# Sequence changes in a minibinder against a Flavobacteriaceae histidine kinase

Target, a histidine kinase from Flavobacteriaceae (possibly a single domain): MTDLTIFYTDDDEDDLNIFTDAVESIPEKIQLLTYTGGEKLLDAIYNPPPTPHMVFLDLNMPGKNGFDVLSELRNSGENNIPVIIFSTSSEPGIIEKCRFLGANLFITKPILMKDIVKSIQHALAINWKEFVPNSNNFVYKA

Starting minibinder: MRRQFAKLLRKFERTGSEEDKEILIEAVEDLFDYYAKRGFSERFFQRYKPAIREIAAAIEKAQ

Folding the sequences together gives this model.
Amino acid sequence: MTDLTIFYTDDDEDDLNIFTDAVESIPEKIQLLTYTGGEKLLDAIYNPPPTPHMVFLDLNMPGKNGFDVLSELRNSGENNIPVIIFSTSSEPGIIEKCRFLGANLFITKPILMKDIVKSIQHALAINWKEFVPNSNNFVYKA
Amino acid sequence: MRRQFAKLLRKFERTGSEEDKEILIEAVEDLFDYYAKRGFSERFFQRYKPAIREIAAAIEKAQ
């Protein structure tokens, strides 16, 4: 029995709680670890176990923001971990910046719980070894 | 309160519109229904009671 490990970082503790509750409703066996900031996320990635199968990353965090984290991950020895941006931002310039910096998927953070569940399930269904981001598949909006 | 919920609330407080009120109510009801279906109503109230009170107060004030 193999558990999927997901890391999620967001400075909004209510978003962390809602995401945690959404994961609990998903039938797959998932180990979820949550972090309130980018430095804590990077520290966890650099000090396994566990190693995440994928990372959900908010952009708008104080201190080391999501762009900083993404850039650092892509310039490190852990540069192959799938990174899913999970953000309320929807401006095309921000989306393209994330793709340029090496994010694998951009999910527009939903308001409704049912859509958060759908968004997580979408990411779980991707075969990351074969997934190549392009203008048609990079953005998911539930 | 999620920042997204806070933004919806502040918009409703500015506009007083039925549309913005309905968006707030839908968001709260979706969240409650999710927890209620799973038998986690206690967790819902423990986490979200202050937000629900704030939203209810805003709706009452607009009437």

All structures and binding effects described here are computed rather than measured.

## Round 1: F5K

Binding is examined for the F5K variant, and the prediction is a large loss relative to the starting design, the first incumbent. Binder Phe5, in helix 1, rests against target Ile111, whereas the lysine variant cannot be placed reliably on the target. A charged side chain is probably a poor partner for this hydrophobic loop residue.

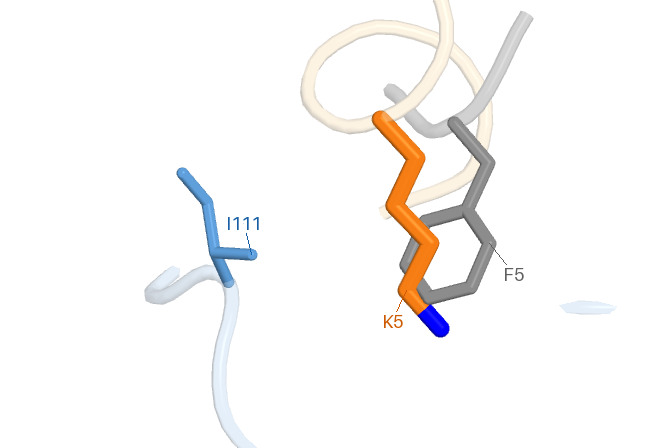
F5K beside target Ile111, with the old side chain gray, the new one orange and the target's residues blue. These views use one predicted model apiece and draw its polar contacts as dashes; the text follows the consensus of the predictions, so the two can differ.

## Round 2: Y34E

Y34E: a much worse predicted binder than the incumbent. Binder Tyr34, in helix 2, lies against target Asp21, Ser25 and Met113 and hydrogen-bonds to Ser25 and the Asp21 backbone. No dependable complex emerges with glutamate, which likely gives up the aromatic packing while bringing negative charge toward an aspartate.

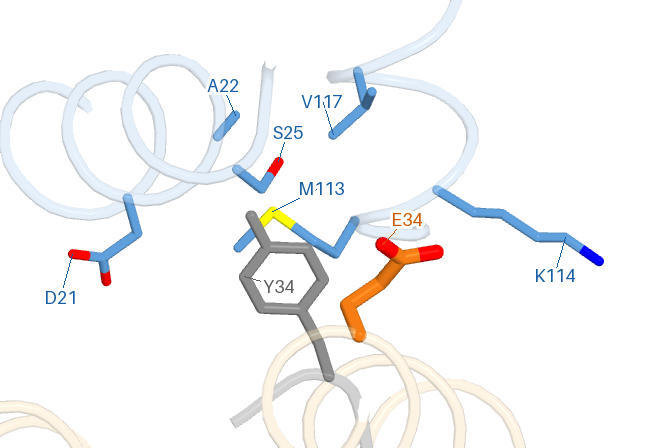
Y34E among target residues including Asp21, Ser25 and Met113.

## Round 3: L8A

Predicted affinity following L8A decreases relative to the incumbent. Binder Leu8, in helix 1, contacts target Ile111, and the placement of the alanine variant is uncertain. In this background, the shorter side chain may leave too little hydrophobic contact to settle the helix.

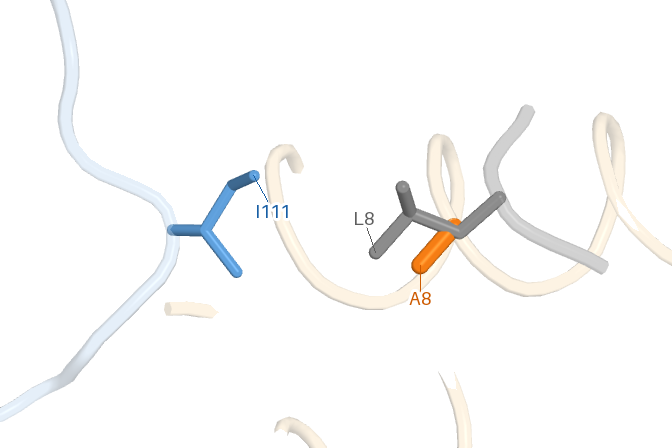
L8A near target Ile111, with the variant superimposed on the earlier design's pose.

## Round 4: M1H

M1H makes modelled binding much weaker. Binder Met1, in the N-terminal loop, hydrogen-bonds through its backbone to target Asp14, and the variant has no well-defined bound position. Histidine has the same backbone groups, so that bond alone does not explain the loss.

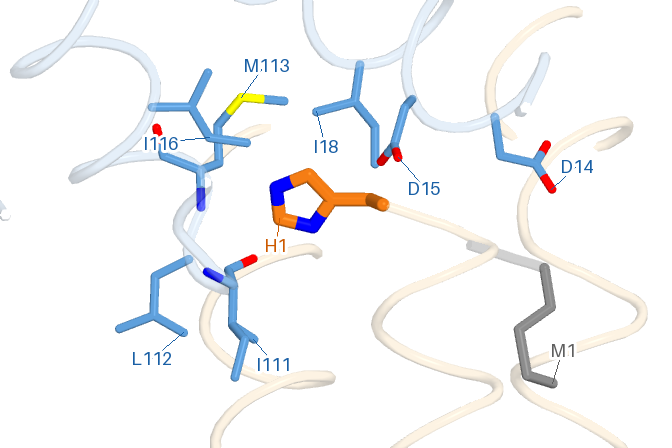
M1H overlaid on the earlier design's pose, near target residues including Asp14, Ile18 and Ile111.

## Round 5: Q4E

When introduced into the incumbent, Q4E is predicted to impair binding. Binder Gln4, in helix 1, sits against target Thr88 and Lys109 and hydrogen-bonds to the Lys109 backbone. The variant yields no trustworthy arrangement. Glutamate is similar in size but lacks the amide donor, and its charge may be unwelcome near target Asp15.

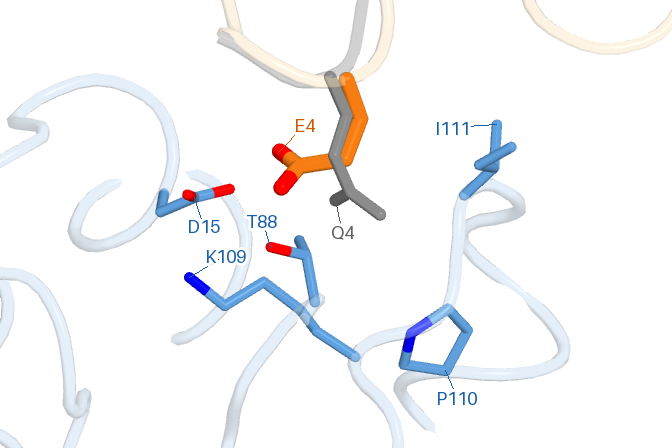
Q4E with target Asp15, Thr88, Lys109, Pro110 and Ile111.

## Round 6: R3H

For the R3H variant, the computed result is a large loss of binding relative to the incumbent. Binder Arg3, in helix 1, forms salt bridges with target Asp11 and Asp12, and its backbone also bonds to Asp12. With histidine, the binding mode is unresolved. This shorter, mostly neutral residue presumably cannot complement the acidic loop as arginine does.

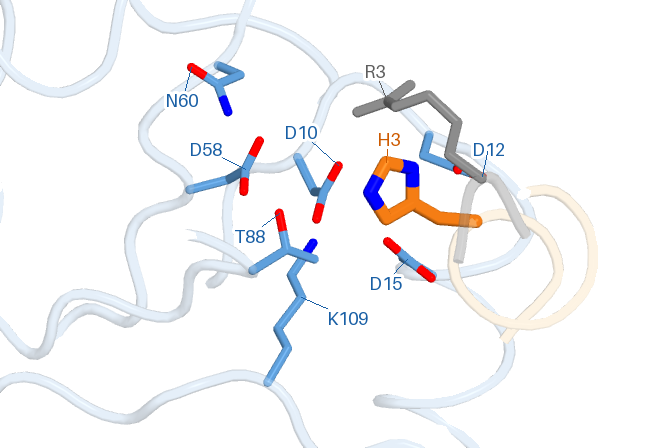
R3H among target residues including Asp12, Asp58, Asn60 and Thr88.

## Round 7: F5L/Y35A

F5L/Y35A: a worse binder than the incumbent, by prediction. Binder Phe5 contacts target Ile111, while binder Tyr35, in helix 2, touches and hydrogen-bonds to target Asp21. The variant is not docked with any certainty. Leucine keeps hydrophobic character with less surface, and alanine removes both ring and hydroxyl, but their effects cannot be separated here.

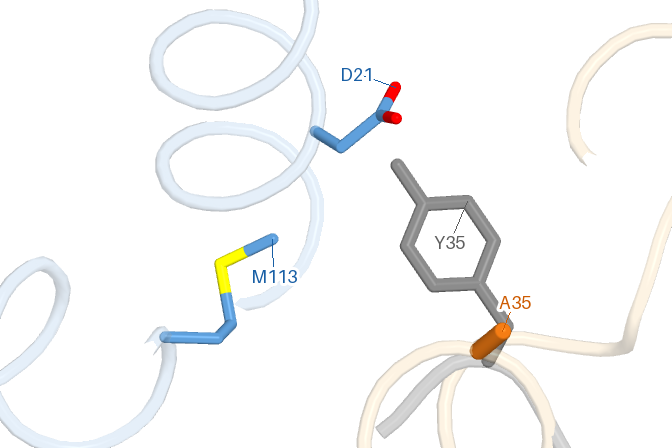
Y35A near target Asp21 and Met113, with the variant superimposed on the earlier design's pose.

## Round 8: R2D

Expected affinity following R2D falls sharply against the incumbent. Binder Arg2, in helix 1, pairs with target Asp15, leans on Asp14 and Ile18, and hydrogen-bonds to the backbone of Pro110 and Ile111. The aspartate variant finds no convincing position, plausibly because the acidic surface repels it. The starting design remains the incumbent.

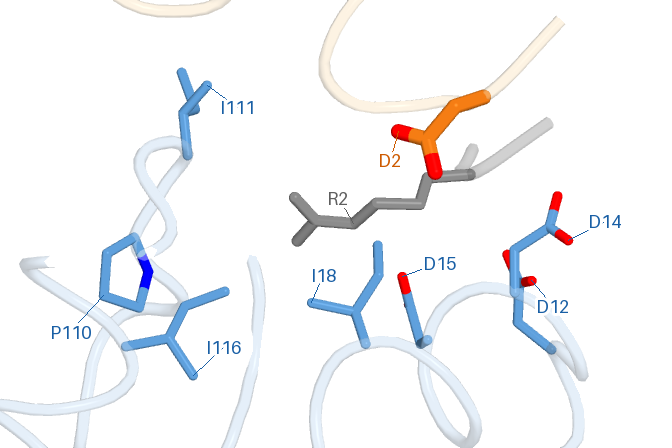
R2D among target residues including Asp14, Asp15, Ile18 and Pro110.

## Round 9: A27G

A27G makes predicted binding stronger. Binder residue 27, in helix 2, only grazes target Ile111 and Leu112 as either alanine or glycine, but the binder shifts on the target. The backbone of binder Met1 trades target Asp14 for Asp12 and Asp15. Binder Gln4 gains a hydrogen bond to target Asp15, while binder Arg2 loses its salt bridge there. Removing the methyl group may permit a better overall seating. The A27G variant becomes the incumbent.

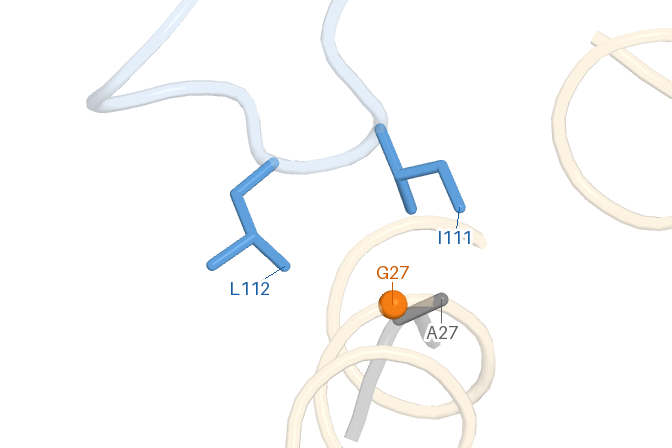
A27G opposite target Ile111 and Leu112.

## Round 10: F40R

Introduced into this incumbent, F40R improves modelled binding. Binder Phe40, in helix 3, has no persistent target contact, and arginine just reaches target Asp14. Elsewhere, binder Met1 and Asp30 gain packing against target Ile111 and Met113, respectively, and binder Tyr34 hydrogen-bonds to target Asp21. The bonds from binder Met1 to target Asp12 and from binder Gln4 to target Asp15 lapse. Positive charge near an acidic patch may help even without a salt bridge. F40R is carried forward with A27G.

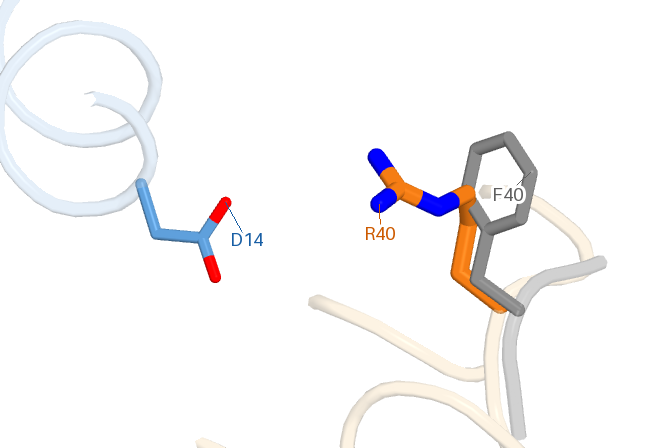
F40R near target Asp14.

## Round 11: L31Y/Y34R

Binding is examined for L31Y/Y34R, and the prediction is a large loss relative to the incumbent. In helix 2, binder Leu31 brushes target Ile18 and Met113, whereas Tyr31 holds no lasting contact. Binder Arg34 keeps the tyrosine's packing against those residues and replaces its packing and hydrogen bond at target Asp21 with a salt bridge. The binder shifts, and its Met1 releases target Asp15 and Ile111. The new charge pair apparently does not offset the altered fit, for which either change could be responsible.

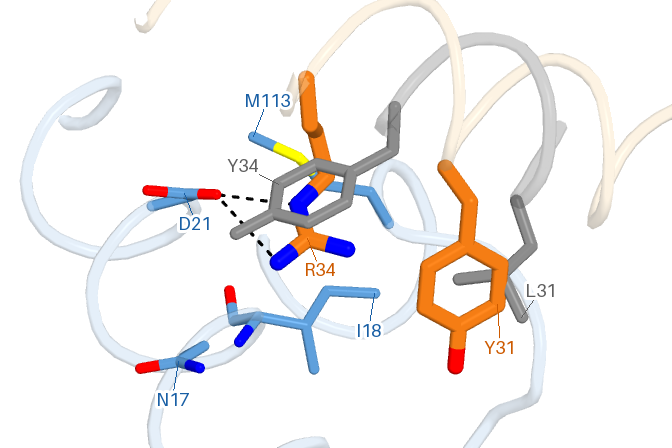
L31Y/Y34R with target Asn17, Ile18, Asp21 and Met113.

## Round 12: Y35A

Y35A: a worse predicted binder than the incumbent. Binder Tyr35 now hydrogen-bonds to target Asp14, and alanine makes no stable contact. Binder Tyr34 also loses its bond to target Asp21, and binder Asp30 its packing against target Met113. Tested alone, the change suggests that Tyr35 both serves an acidic partner and helps position helix 2.

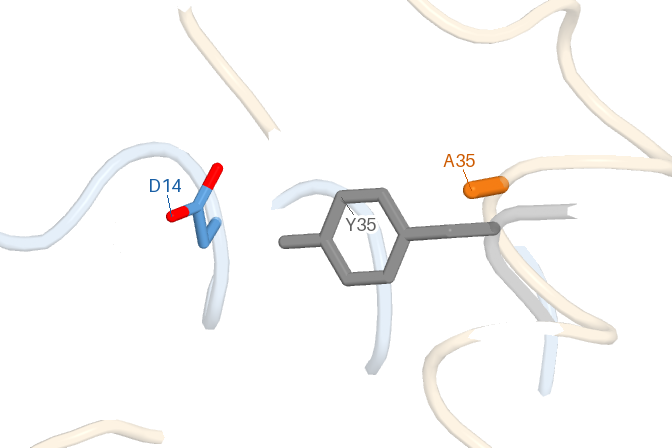
Y35A beside target Asp14.

## Round 13: L8A/R43Y

Computed affinity following L8A/R43Y increases over the incumbent. Binder Ala8 retains only a glancing contact with target Ile111. In helix 3, the salt bridge from binder Arg43 to target Asp14 gives way to a tyrosine that both hydrogen-bonds to and lies against Asp14. Binder Tyr48 also gains a bond to that aspartate, and binder Arg3 one to the backbone of target Asn60.

Since L8A alone is unfavorable in round 3, R43Y is a tempting explanation, but the background differs and neither change is isolated in it. Both join A27G and F40R in the incumbent.

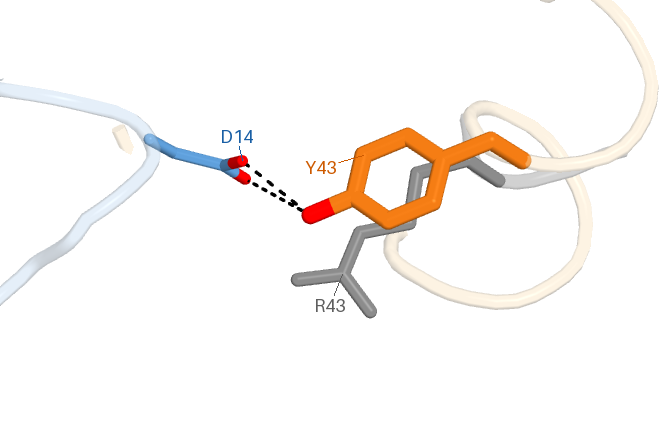
R43Y beside target Asp14.

## Round 14: L31F

L31F makes predicted binding weaker. Binder Phe31 presses against target Ile18 and Met113, which leucine only skims. However, binder Arg3 loses its bond to target Asn60, and binder Arg47 its salt bridge to target Asp12. The larger ring may improve local packing at the expense of polar contacts elsewhere.

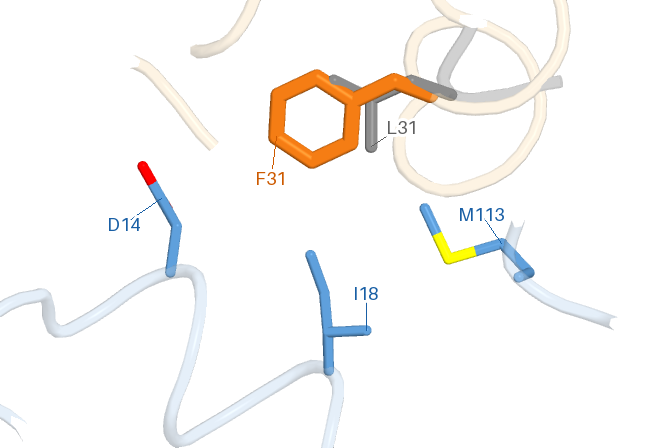
L31F with target Asp14, Ile18 and Met113.

## Round 15: D30L

When introduced into the incumbent, D30L severely impairs computed binding. Binder Asp30, in helix 2, nestles against target Leu112 and Met113 and hydrogen-bonds to the Met113 backbone. Leucine maintains none of this, and binder Tyr34 loses its bond to target Asp21 and its packing against Met113. Despite the hydrophobic neighbors, this site seems to need an acceptor for a backbone amide.

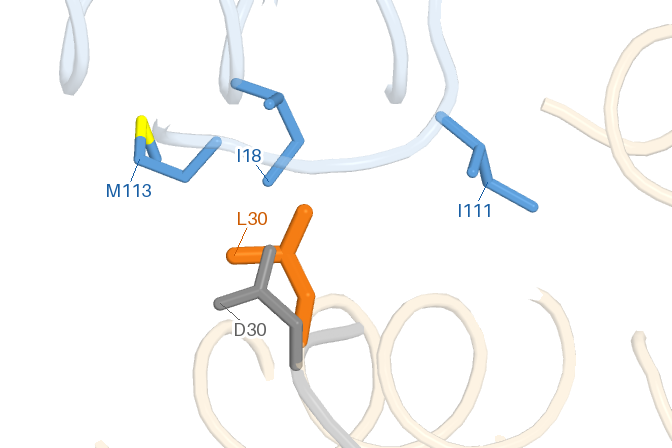
D30L near target Ile18, Ile111 and Met113, with the old binder superimposed on the new pose.

## Round 16: E42P

For the E42P variant, the modelled result is a large loss of binding relative to the incumbent. Neither glutamate nor proline at binder position 42, in helix 3, engages the target consistently. Neighboring Tyr43, however, loses its hold on target Asp14, and binder Arg3 its bond to target Asn60. Proline may disturb the local backbone in this particular sequence, although the contacts do not establish that.

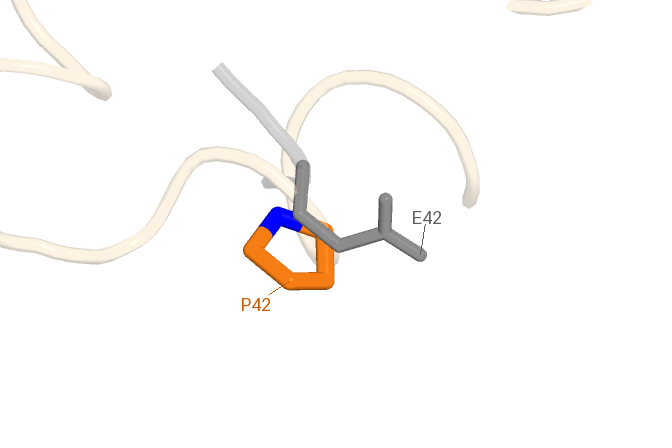
E42P, with no target residue close enough to be drawn.

## Round 17: K7I/R38Y

K7I/R38Y: a much worse binder than the incumbent, by prediction. Binder Lys7, in helix 1, hydrogen-bonds to target Ser90 and the Thr88 backbone, while isoleucine merely rests on Thr88. In helix 2, the salt bridge from binder Arg38 to target Asp21 becomes a tyrosine hydrogen bond. Each change removes a positive charge from a binder facing an acidic surface, so either or both could contribute.

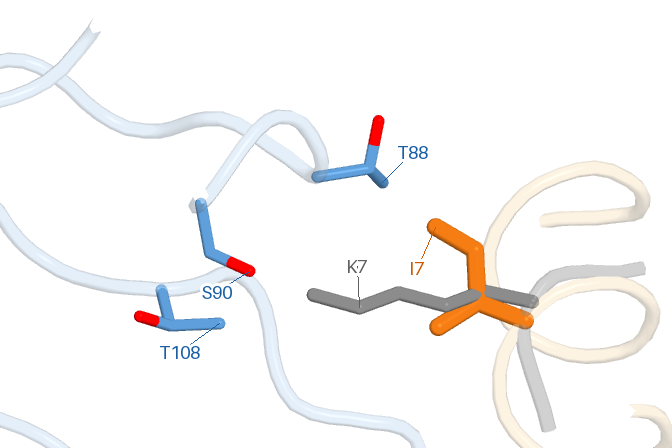
K7I with target Thr88, Ser90 and Thr108.

## Round 18: E42P/Q46R

Predicted affinity following E42P/Q46R is roughly maintained, with the incumbent as reference. Binder positions 42 and 46, both in helix 3, lack sustained target contacts before and after. Comparison with round 16 suggests that Arg46 offsets the cost of proline, perhaps through longer-range attraction, but the contacts offer no explanation. Neither change is retained.

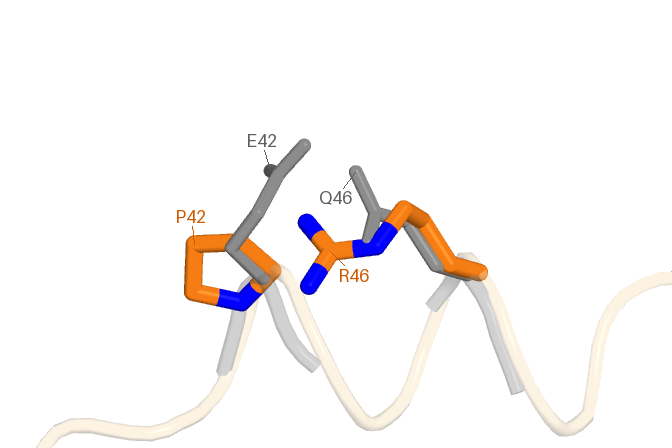
E42P/Q46R, with no target residue near enough to appear.

## Round 19: F32L

F32L makes expected binding essentially no different. Binder residue 32, in helix 2, forms no regular contact with the target as either phenylalanine or leucine, consistent with a tolerated hydrophobic exchange outside the interface. The incumbent is kept.

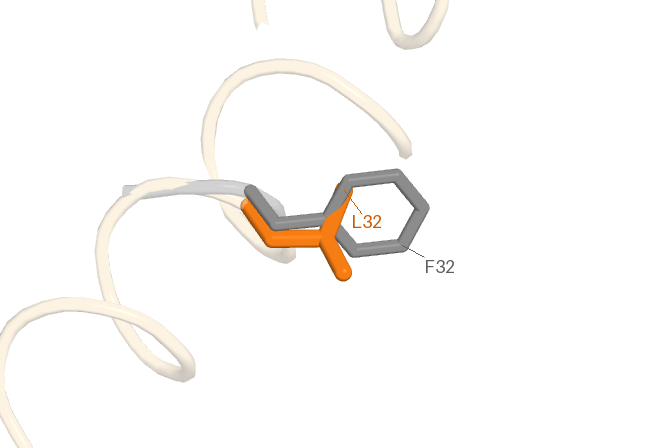
F32L, with no target residue within drawing range.

## Final design: L8A/A27G/F40R/R43Y

The best design overall carries L8A/A27G/F40R/R43Y. It is predicted to bind far better than the starting design, and its interface is modelled with confidence.

Final sequence: MRRQFAKALRKFERTGSEEDKEILIEGVEDLFDYYAKRGRSEYFFQRYKPAIREIAAAIEKAQ

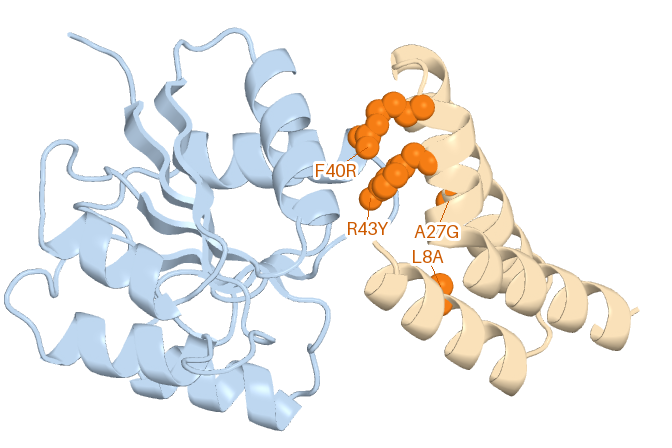
The whole final complex, with the target pale blue, the binder pale orange and the side chains that differ from the start as orange spheres.

## What the predictions favor

The predictions favor positive charges and hydrogen-bond donors facing the target's aspartates. Binder Arg3 pairs with target Asp11 and Asp58, binder Arg47 with target Asp12 and Asp14, and binder Arg38 with target Asp21. Binder Tyr35, Tyr43 and Tyr48 hydrogen-bond to target Asp14, with binder Arg40 nearby. Along helix 1, the favored side chains are polar: Gln4 against target Thr88 and Lys109, and Lys7 toward target Thr88 and Ser90.

At the target's hydrophobic patch, the models prefer packing combined with hydrogen bonding. Binder Met1 meets target Ile111 while its backbone bonds to Asp15, and binder Tyr34 covers target Ile18 and Met113 while bonding to Asp21. Binder Glu26 and Asp30 lie against target Leu112, with Asp30 accepting a bond from the target's Met113 backbone. Nearby, the binder fares better with glycine than alanine at position 27, and with leucine than phenylalanine at 31.

The predictions disfavor acidic residues at binder positions 2, 4 and 34, histidine at 1 or 3, and lysine at 5, all tested only in the starting design. They also disfavor leucine at 30, aromatic bulk at 31, truncation of Tyr35 and, on its own, proline at 42. An added contact appears worthwhile only when the surrounding polar network survives it.